Mutating a minibinder against a SAP domain-containing protein

The target is the SAP domain-containing protein of Staphylococcus hyicus, or possibly one domain of it.

Target sequence: MTEEINHELNAYDILILHMNNKREVGKEITNHHVLIENQINVKRHIDKLIEDDYLFITSNLEITLHYLKVPELKEILRKHKLKLGGNKPELIERIINNIGENSIEAPKVYLSTPKGDR

Starting binder: PTPRERRRRRRRRRIRRKQRRLLPRVMAALEREANSNGNAAPAPSPNLRRLFKEMVEDYQDIQLEELDEREEDDDDDEEEEEEEEEEEEEED

Predicted starting complex, target first:
């Protein structure tokens, strides 16, 4: 029954996939009135999309640090006594190169897989 | 138009282009669901099409608002680095 995954997504699956691609975990779009009126469980759809390899969650700092604002990036650098100068890409690179991943607090992010990009 | 306005227009154009691709996929899925009842392919009702179009448009508005909020925060510290931002903006 679920053998043709790329052609088996219903309208809500497609919509929810695109609505939540490149979004922070925890900031899912769930409150649209049409979804509520039709009793659509967005989190269940997301879980299915992840299980079926359309969507995944990443903690890769090269991606997730871009979701922090510049003052937040500078606070991380200041806490670790690193220089604060530079544009946002430079701040992120400095954090990644000089601070252990376990010491950095950044959001997790949903990303579509190649299968989901179809 | 200022460099900031040009970057905003390019990012907004990219969002709109992605949404133009989304709507046909959603409508095609609605048509497949209607056909799964084993009948000749009736078109989805006009009301159902309207609801899904509304959701796609409302999602587009949410993305645009979030893009504008992010740019406002970044502008406080990064207006002096326009060259690098212009390279980023050419990623159509």
């Amino acid at each position: 029954m679920t053998e043709e995954i790329n052609h088996e997504l219903n309208a809500y699956d497609i919509l929810i996939l695109h609505m939540n691609n490149k979004r922070e975990v925890g900031k899912e779009i769930t409150n649209h009135h049409v979804l509520i009126e039709n009793q659509i469980n967005v989190k269940r759809h997301i879980d299915k999309l992840i299980e079926d390899d359309y969507l995944f969650i990443t903690s890769n700092l090269e991606i997730t640090l871009h979701y922090l604002k510049v003052p937040e990036l500078k606070e991380i650098l200041r806490k670790h006594k690193l220089k604060l100068g530079g544009n946002k890409p430079e701040l992120i690179e400095r954090i990644i190169n000089n601070i252990g991943e376990n010491s950095i607090e950044a959001p997790k992010v949903y990303l579509s897989t190649p299968k989901g990009d179809r | 138009p200022t460099p900031r306005e040009r970057r905003r227009r390019r990012r907004r154009r990219r969002i709109r282009r992605k949404q133009r691709r989304l709507l046909p996929r959603v409508m095609a899925a609605l048509e497949r669901e209607a056909n799964s009842n084993g009948n000749a392919a009736p078109a989805p009702s006009p009301n159902l099409r309207r609801l899904f179009k509304e959701m796609v448009e409302d999602y587009q508005d949410i993305q645009l608002e979030e893009l504008d909020e992010r740019e406002e925060d970044d502008d406080d510290d990064e207006e002096e680095e326009e060259e690098e931002e212009e390279e980023e903006e050419e990623e159509d």

Every structure and binding outcome here is a prediction from a modeled interface, not a measurement.

A29L/E84Q changes the starting binder, our first working design. A29, in its first helix, rests against target N10 and A11, while E84, in the third, has no lasting contact. Would this mutant be predicted to bind better or worse?

Result: Worse, and no reliable pose emerges. Leucine may be too bulky where alanine sits close to the target, though the two mutations are not tested separately.

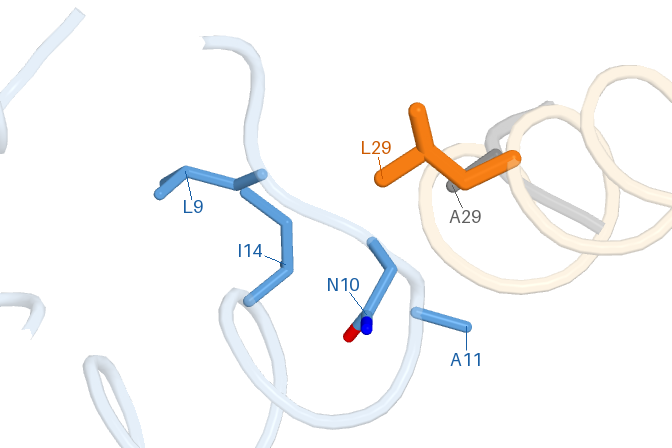
A29L near target L9, N10, A11 and I14, with the old side chain gray, the new one orange and target residues blue. These views use one predicted model apiece and draw its polar contacts as dashes; the text goes by what most predictions agree on, which may be fewer bonds.

M55V alters a second-helix methionine lying against target L15, H32, V34 and L35. Does it hurt or help predicted binding?

Result: It hurts. Valine keeps three of those neighbors and picks up target M19, but loses L35. A short, branched side chain probably fills this largely hydrophobic patch less well.

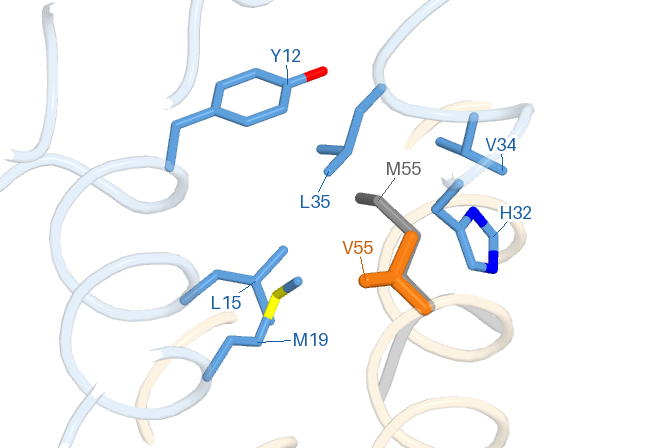
M55V with target L15, M19, H32, V34 and L35.

E78Y replaces a second-helix glutamate that touches target V70 and K88. Is it predicted to strengthen or weaken binding?

Result: Neither; it stays about the same. Tyrosine makes no lasting contact, which suggests that the glutamate's contacts contribute little.

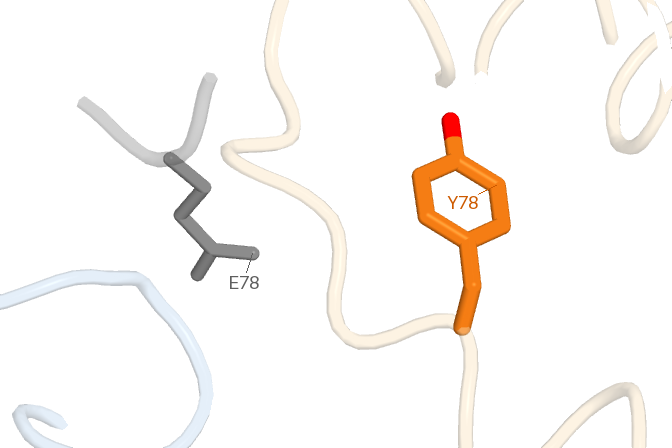
E78Y, with the old binder overlaid on the new pose and no target residue close enough to show.

F52W enlarges a second-helix ring that sits on target A11 and Y12. Should we expect better or worse binding than the working design?

Result: Worse. Tryptophan keeps both contacts and adds target L15, but binder R25 loses its hydrogen bond to the target's R118 backbone. The larger ring may disturb the fit nearby.

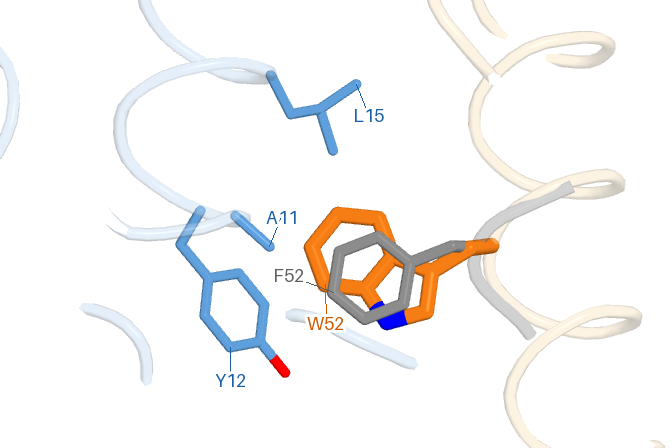
F52W with target A11, Y12 and L15.

R25L/D58S changes both main helices. R25 lies on target I14 and hydrogen-bonds to H18 and the R118 backbone; D58 touches and hydrogen-bonds to target H32. Does the pair hurt or help modeled binding?

Result: It hurts. Serine preserves both interactions with H32, whereas leucine only grazes I14 and H18 and cannot hydrogen-bond through its side chain. Losing arginine is the likelier cause, though it is not isolated.

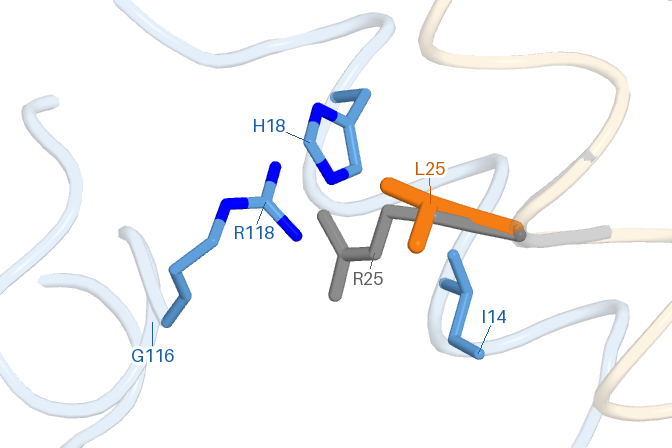
R25L with target I14, H18, G116 and R118.

Y59F removes a hydroxyl in the second helix. The tyrosine contacts target H18, M19 and I29 and hydrogen-bonds to the backbone of the first two. Is binding predicted to strengthen or weaken?

Result: It strengthens, and this mutant becomes the working design. Phenylalanine nestles against target L15, M19, I29 and H32, and binder D73 gains a salt bridge to target K88. Without a hydroxyl to satisfy, the ring may settle more comfortably among nonpolar neighbors.

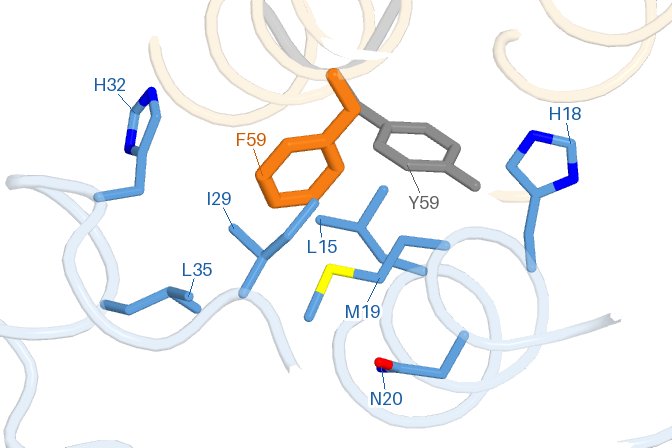
Y59F with target L15, H18, M19, I29 and H32.

R32S/E33I replaces two charged first-helix residues. R32 touches target H7 and hydrogen-bonds to the N6 and L9 backbone; E33 touches target N10 and hydrogen-bonds to the A11 backbone. Would the mutant be predicted to bind better or worse?

Result: Worse. Serine loses steady contact, isoleucine keeps only N10, and the salt bridge from binder D73 to target K88 disappears. The exposed backbone of this target region probably favors long polar partners, but either mutation could be responsible.

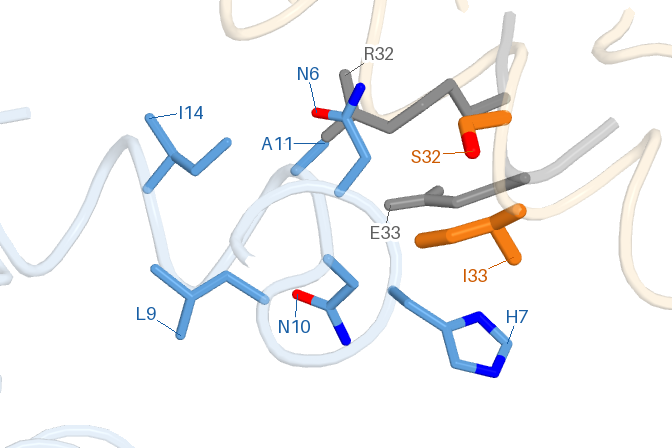
R32S/E33I with target N6, H7, L9, N10 and A11.

F52Y adds a hydroxyl to the ring resting on target A11 and Y12. Does that hurt or help predicted binding?

Result: It hurts greatly. Tyrosine keeps both neighbors and adds target L15, so the contacts alone do not explain the drop. One possibility is that the hydroxyl is buried without a partner.

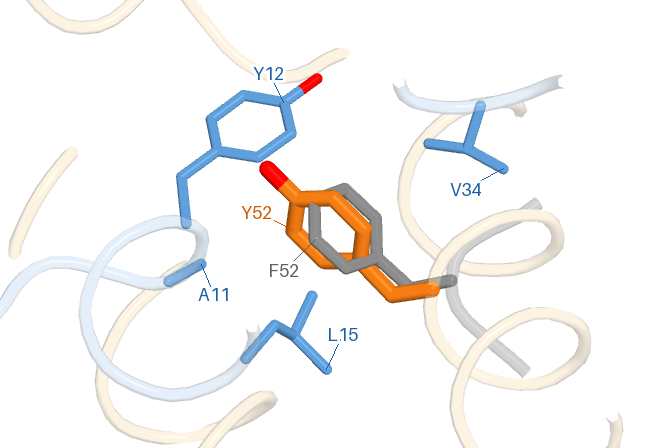
F52Y with target A11, Y12, L15 and V34.

M55V now enters the design carrying F59, where methionine still meets target L15, H32, V34 and L35. Is it predicted to strengthen or weaken binding here?

Result: It weakens it. Valine again misses L35. Binder E33 also lets go of target N10 and A11, and binder F59 of target H32, suggesting that methionine's reach helps seat both helices.

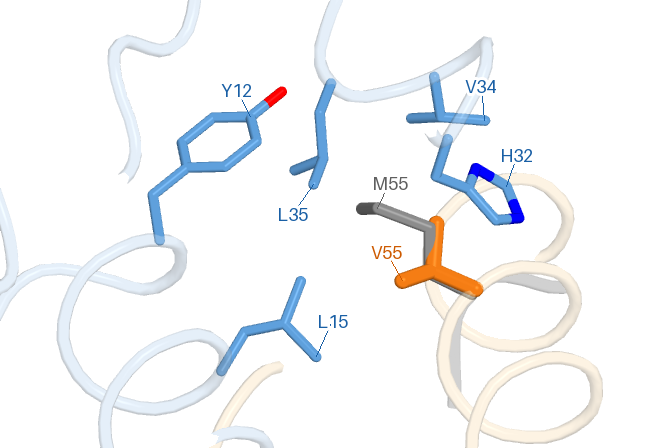
M55V with target Y12, L15, H32, V34 and L35.

E86D shortens a third-helix glutamate with no steady target contact. Would predicted binding be better or worse?

Result: Neither; about the same. Aspartate keeps the charge and is equally unengaged, so the target probably senses little difference.

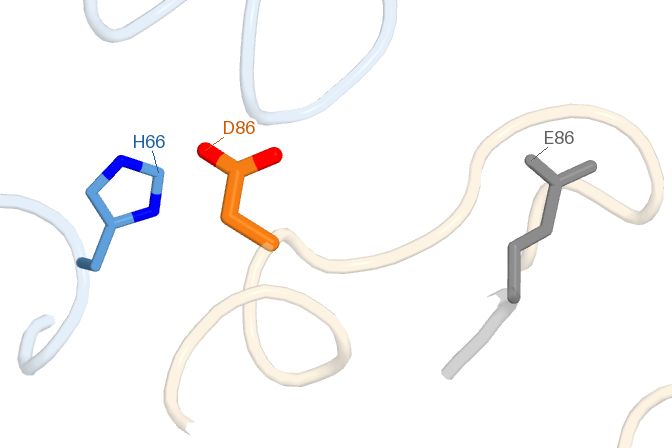
E86D near target H66, with the old binder overlaid on the new pose.

E78D shortens a second-helix glutamate that, in the current working design, has no lasting hold on the target. Does it hurt or help in the model?

Result: Neither. Aspartate also finds no partner. Together with E78Y, this suggests a tolerant position.

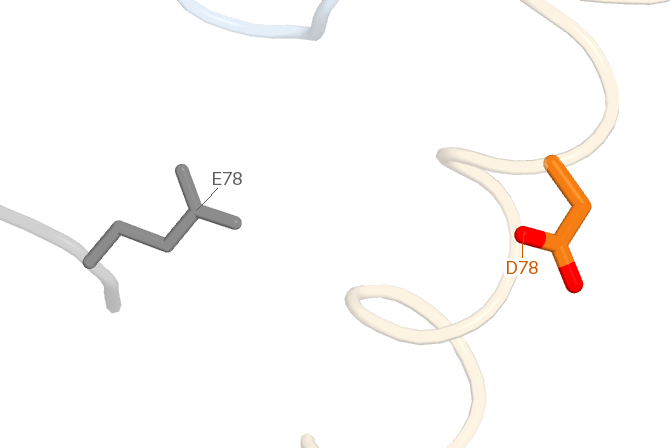
E78D, with the old binder overlaid on the new pose and no target residue near enough to draw.

F59W enlarges the ring lying among target L15, M19, I29 and H32. Is it predicted to strengthen or weaken binding?

Result: It weakens it greatly. The pose shifts, and tryptophan touches only target H18 and M19, hydrogen-bonding to the M19 backbone. Binder R32, I62 and D73 lose contacts too. The double ring seems too large, and, as with tyrosine, a backbone hydrogen bond apparently cannot make up for a poorer fit.

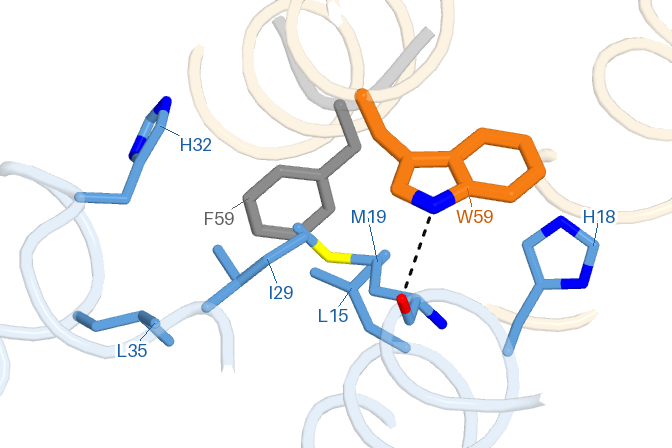
F59W with target L15, H18, M19, I29 and H32.

R32K/M55L makes two conservative swaps. R32 touches target H7 and bonds to the N6 and L9 backbone, while M55 meets target L15, H32, V34 and L35. Should we expect better or worse binding?

Result: Worse. Leucine keeps all of methionine's neighbors, but lysine makes no steady contact, the pose moves, and binder F59 slips off target L15 and H32. Arginine's forked hydrogen-bonding tip or methionine's flexibility may matter; this mutant cannot say which.

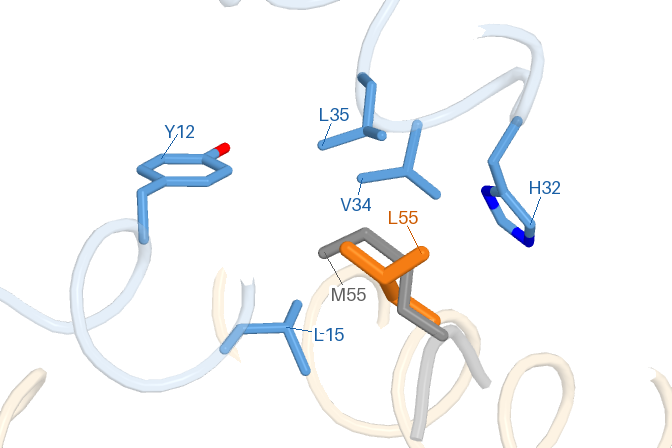
M55L with target Y12, L15, H32, V34 and L35.

V26I/F52M changes a first-helix valine touching target I14 and the ring on target A11 and Y12. Does the pair hurt or help predicted binding?

Result: It hurts. Isoleucine adds target L15, while methionine keeps Y12 but loses A11. The flat ring may cover this surface better, although crowding by isoleucine cannot be excluded.

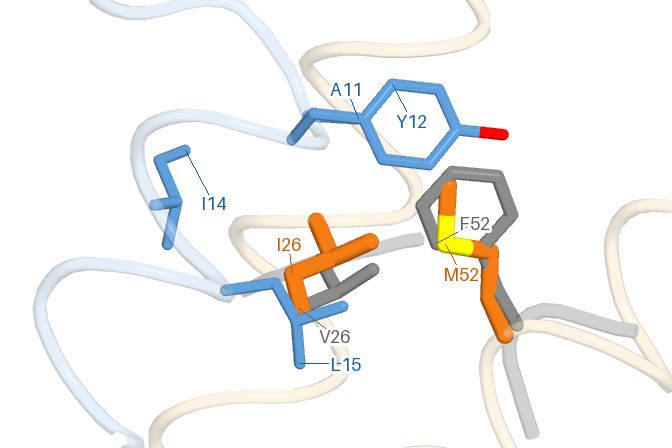
V26I/F52M with target A11, Y12, I14 and L15.

P24R/K53L changes one residue in each main helix, neither in steady contact with the target. Is it predicted to strengthen or weaken binding?

Result: It strengthens it, and both mutations join the working design. Neither new residue engages the target, but binder L22 gains contact with target L15. Removing a proline may steady the first helix, though K53L could also contribute.

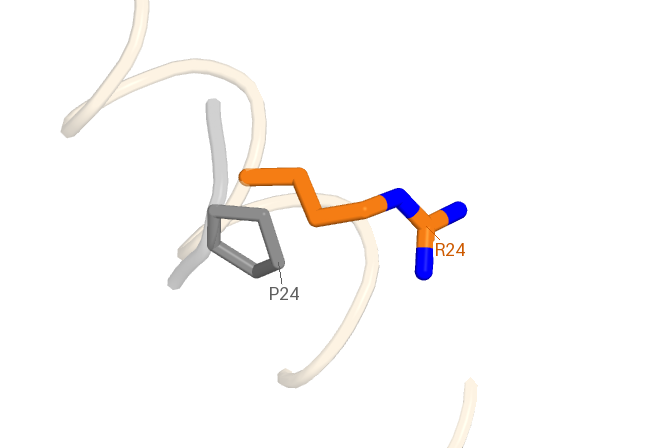
P24R, with no target residue close enough to show.

D74E lengthens a second-helix aspartate that has no lasting target contact. Would the mutant be predicted to bind better or worse?

Result: Better, so it is carried forward. The glutamate has no steady partner either, but binder D77 gains a salt bridge to target K74, and binder R25 a hydrogen bond to the target's R118 backbone. Glutamate favors helices more than aspartate does, which may help position this acidic stretch.

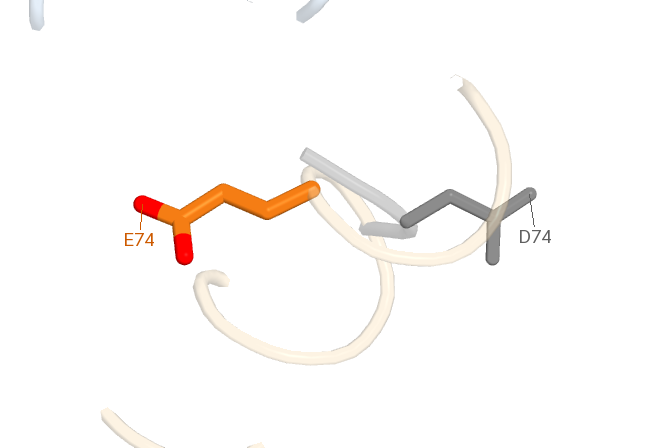
D74E, with no target residue near enough to draw.

R21H/E86D changes residues in the first and third helices, neither steadily touching the target. Does it hurt or help modeled binding?

Result: Neither, and the working design stays. Both positions remain unengaged. Binder E81 replaces D77 as the partner of target K74, while binder R25 loses target R118 and binder E54 loses target H32. These contacts may be easily traded or spared.

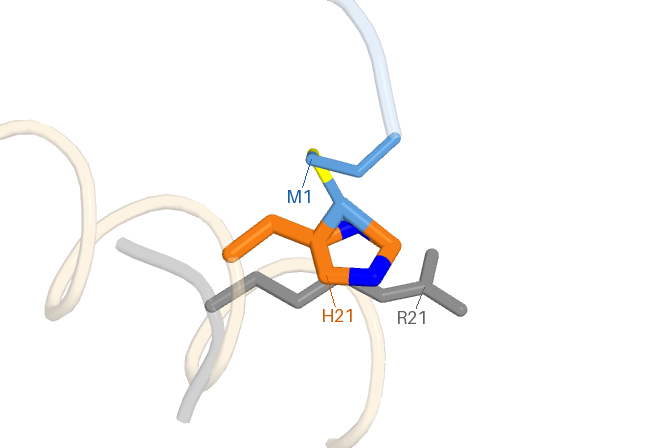
R21H near target M1.

L23R puts a charge in place of a first-helix leucine with no steady target contact. Is it predicted to strengthen or weaken binding?

Result: Neither; it stays about the same and is not kept. The arginine finds no partner, and binder E54 loses its contact with target H32 at little apparent cost.

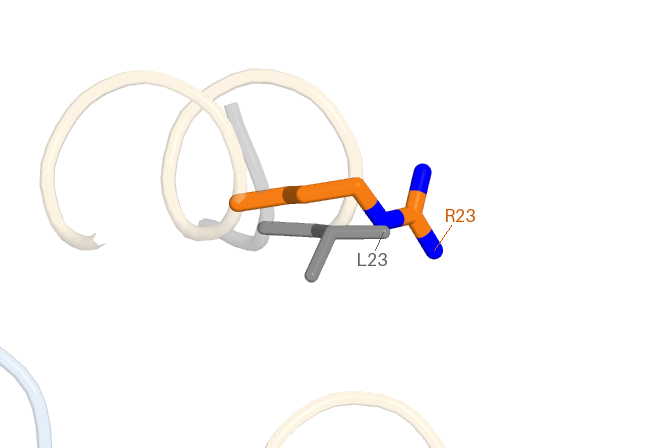
L23R, with no target residue close enough to show.

The best design overall carries P24R/K53L/Y59F/D74E. It has a confidently modeled interface and is predicted to bind far better than the starting binder.

Final binder: PTPRERRRRRRRRRIRRKQRRLLRRVMAALEREANSNGNAAPAPSPNLRRLFLEMVEDFQDIQLEELDEREEDEDDDEEEEEEEEEEEEEED

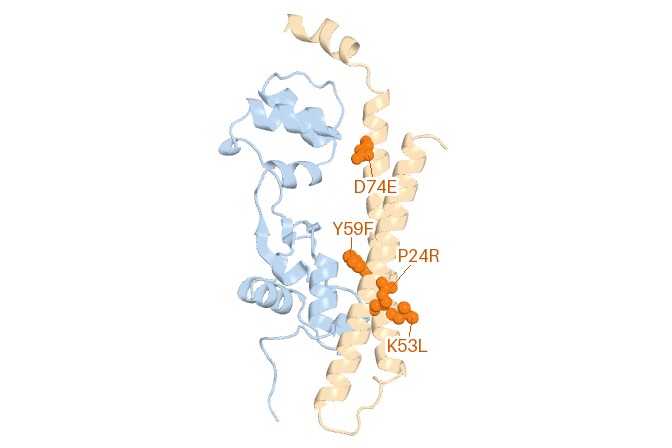
The final complex, with the target pale blue, the binder pale orange and side chains that differ from the start as orange spheres.

The predictions favor a snug nonpolar core against target A11, Y12, L15, M19, I29, V34 and L35. On the binder, that means phenylalanine at 52 and 59 and methionine at 55. Tyrosine or tryptophan in place of either ring, or valine at 55, lowers predicted binding.

Around this core, evidence from paired mutations favors keeping binder A29 small and retaining the long hydrogen-bonding side chains of R25, R32 and E33, which reach target H18 and the backbone of R118, L9 and A11. Farther out, acidic binder residues meet target R23, K74 and K88, while binder positions 23, 78 and 86 tolerate the changes tried. The predictions also favor helix-friendly residues at some positions outside the interface, such as glutamate at 74, and give no reason to add bulk merely to gain a contact.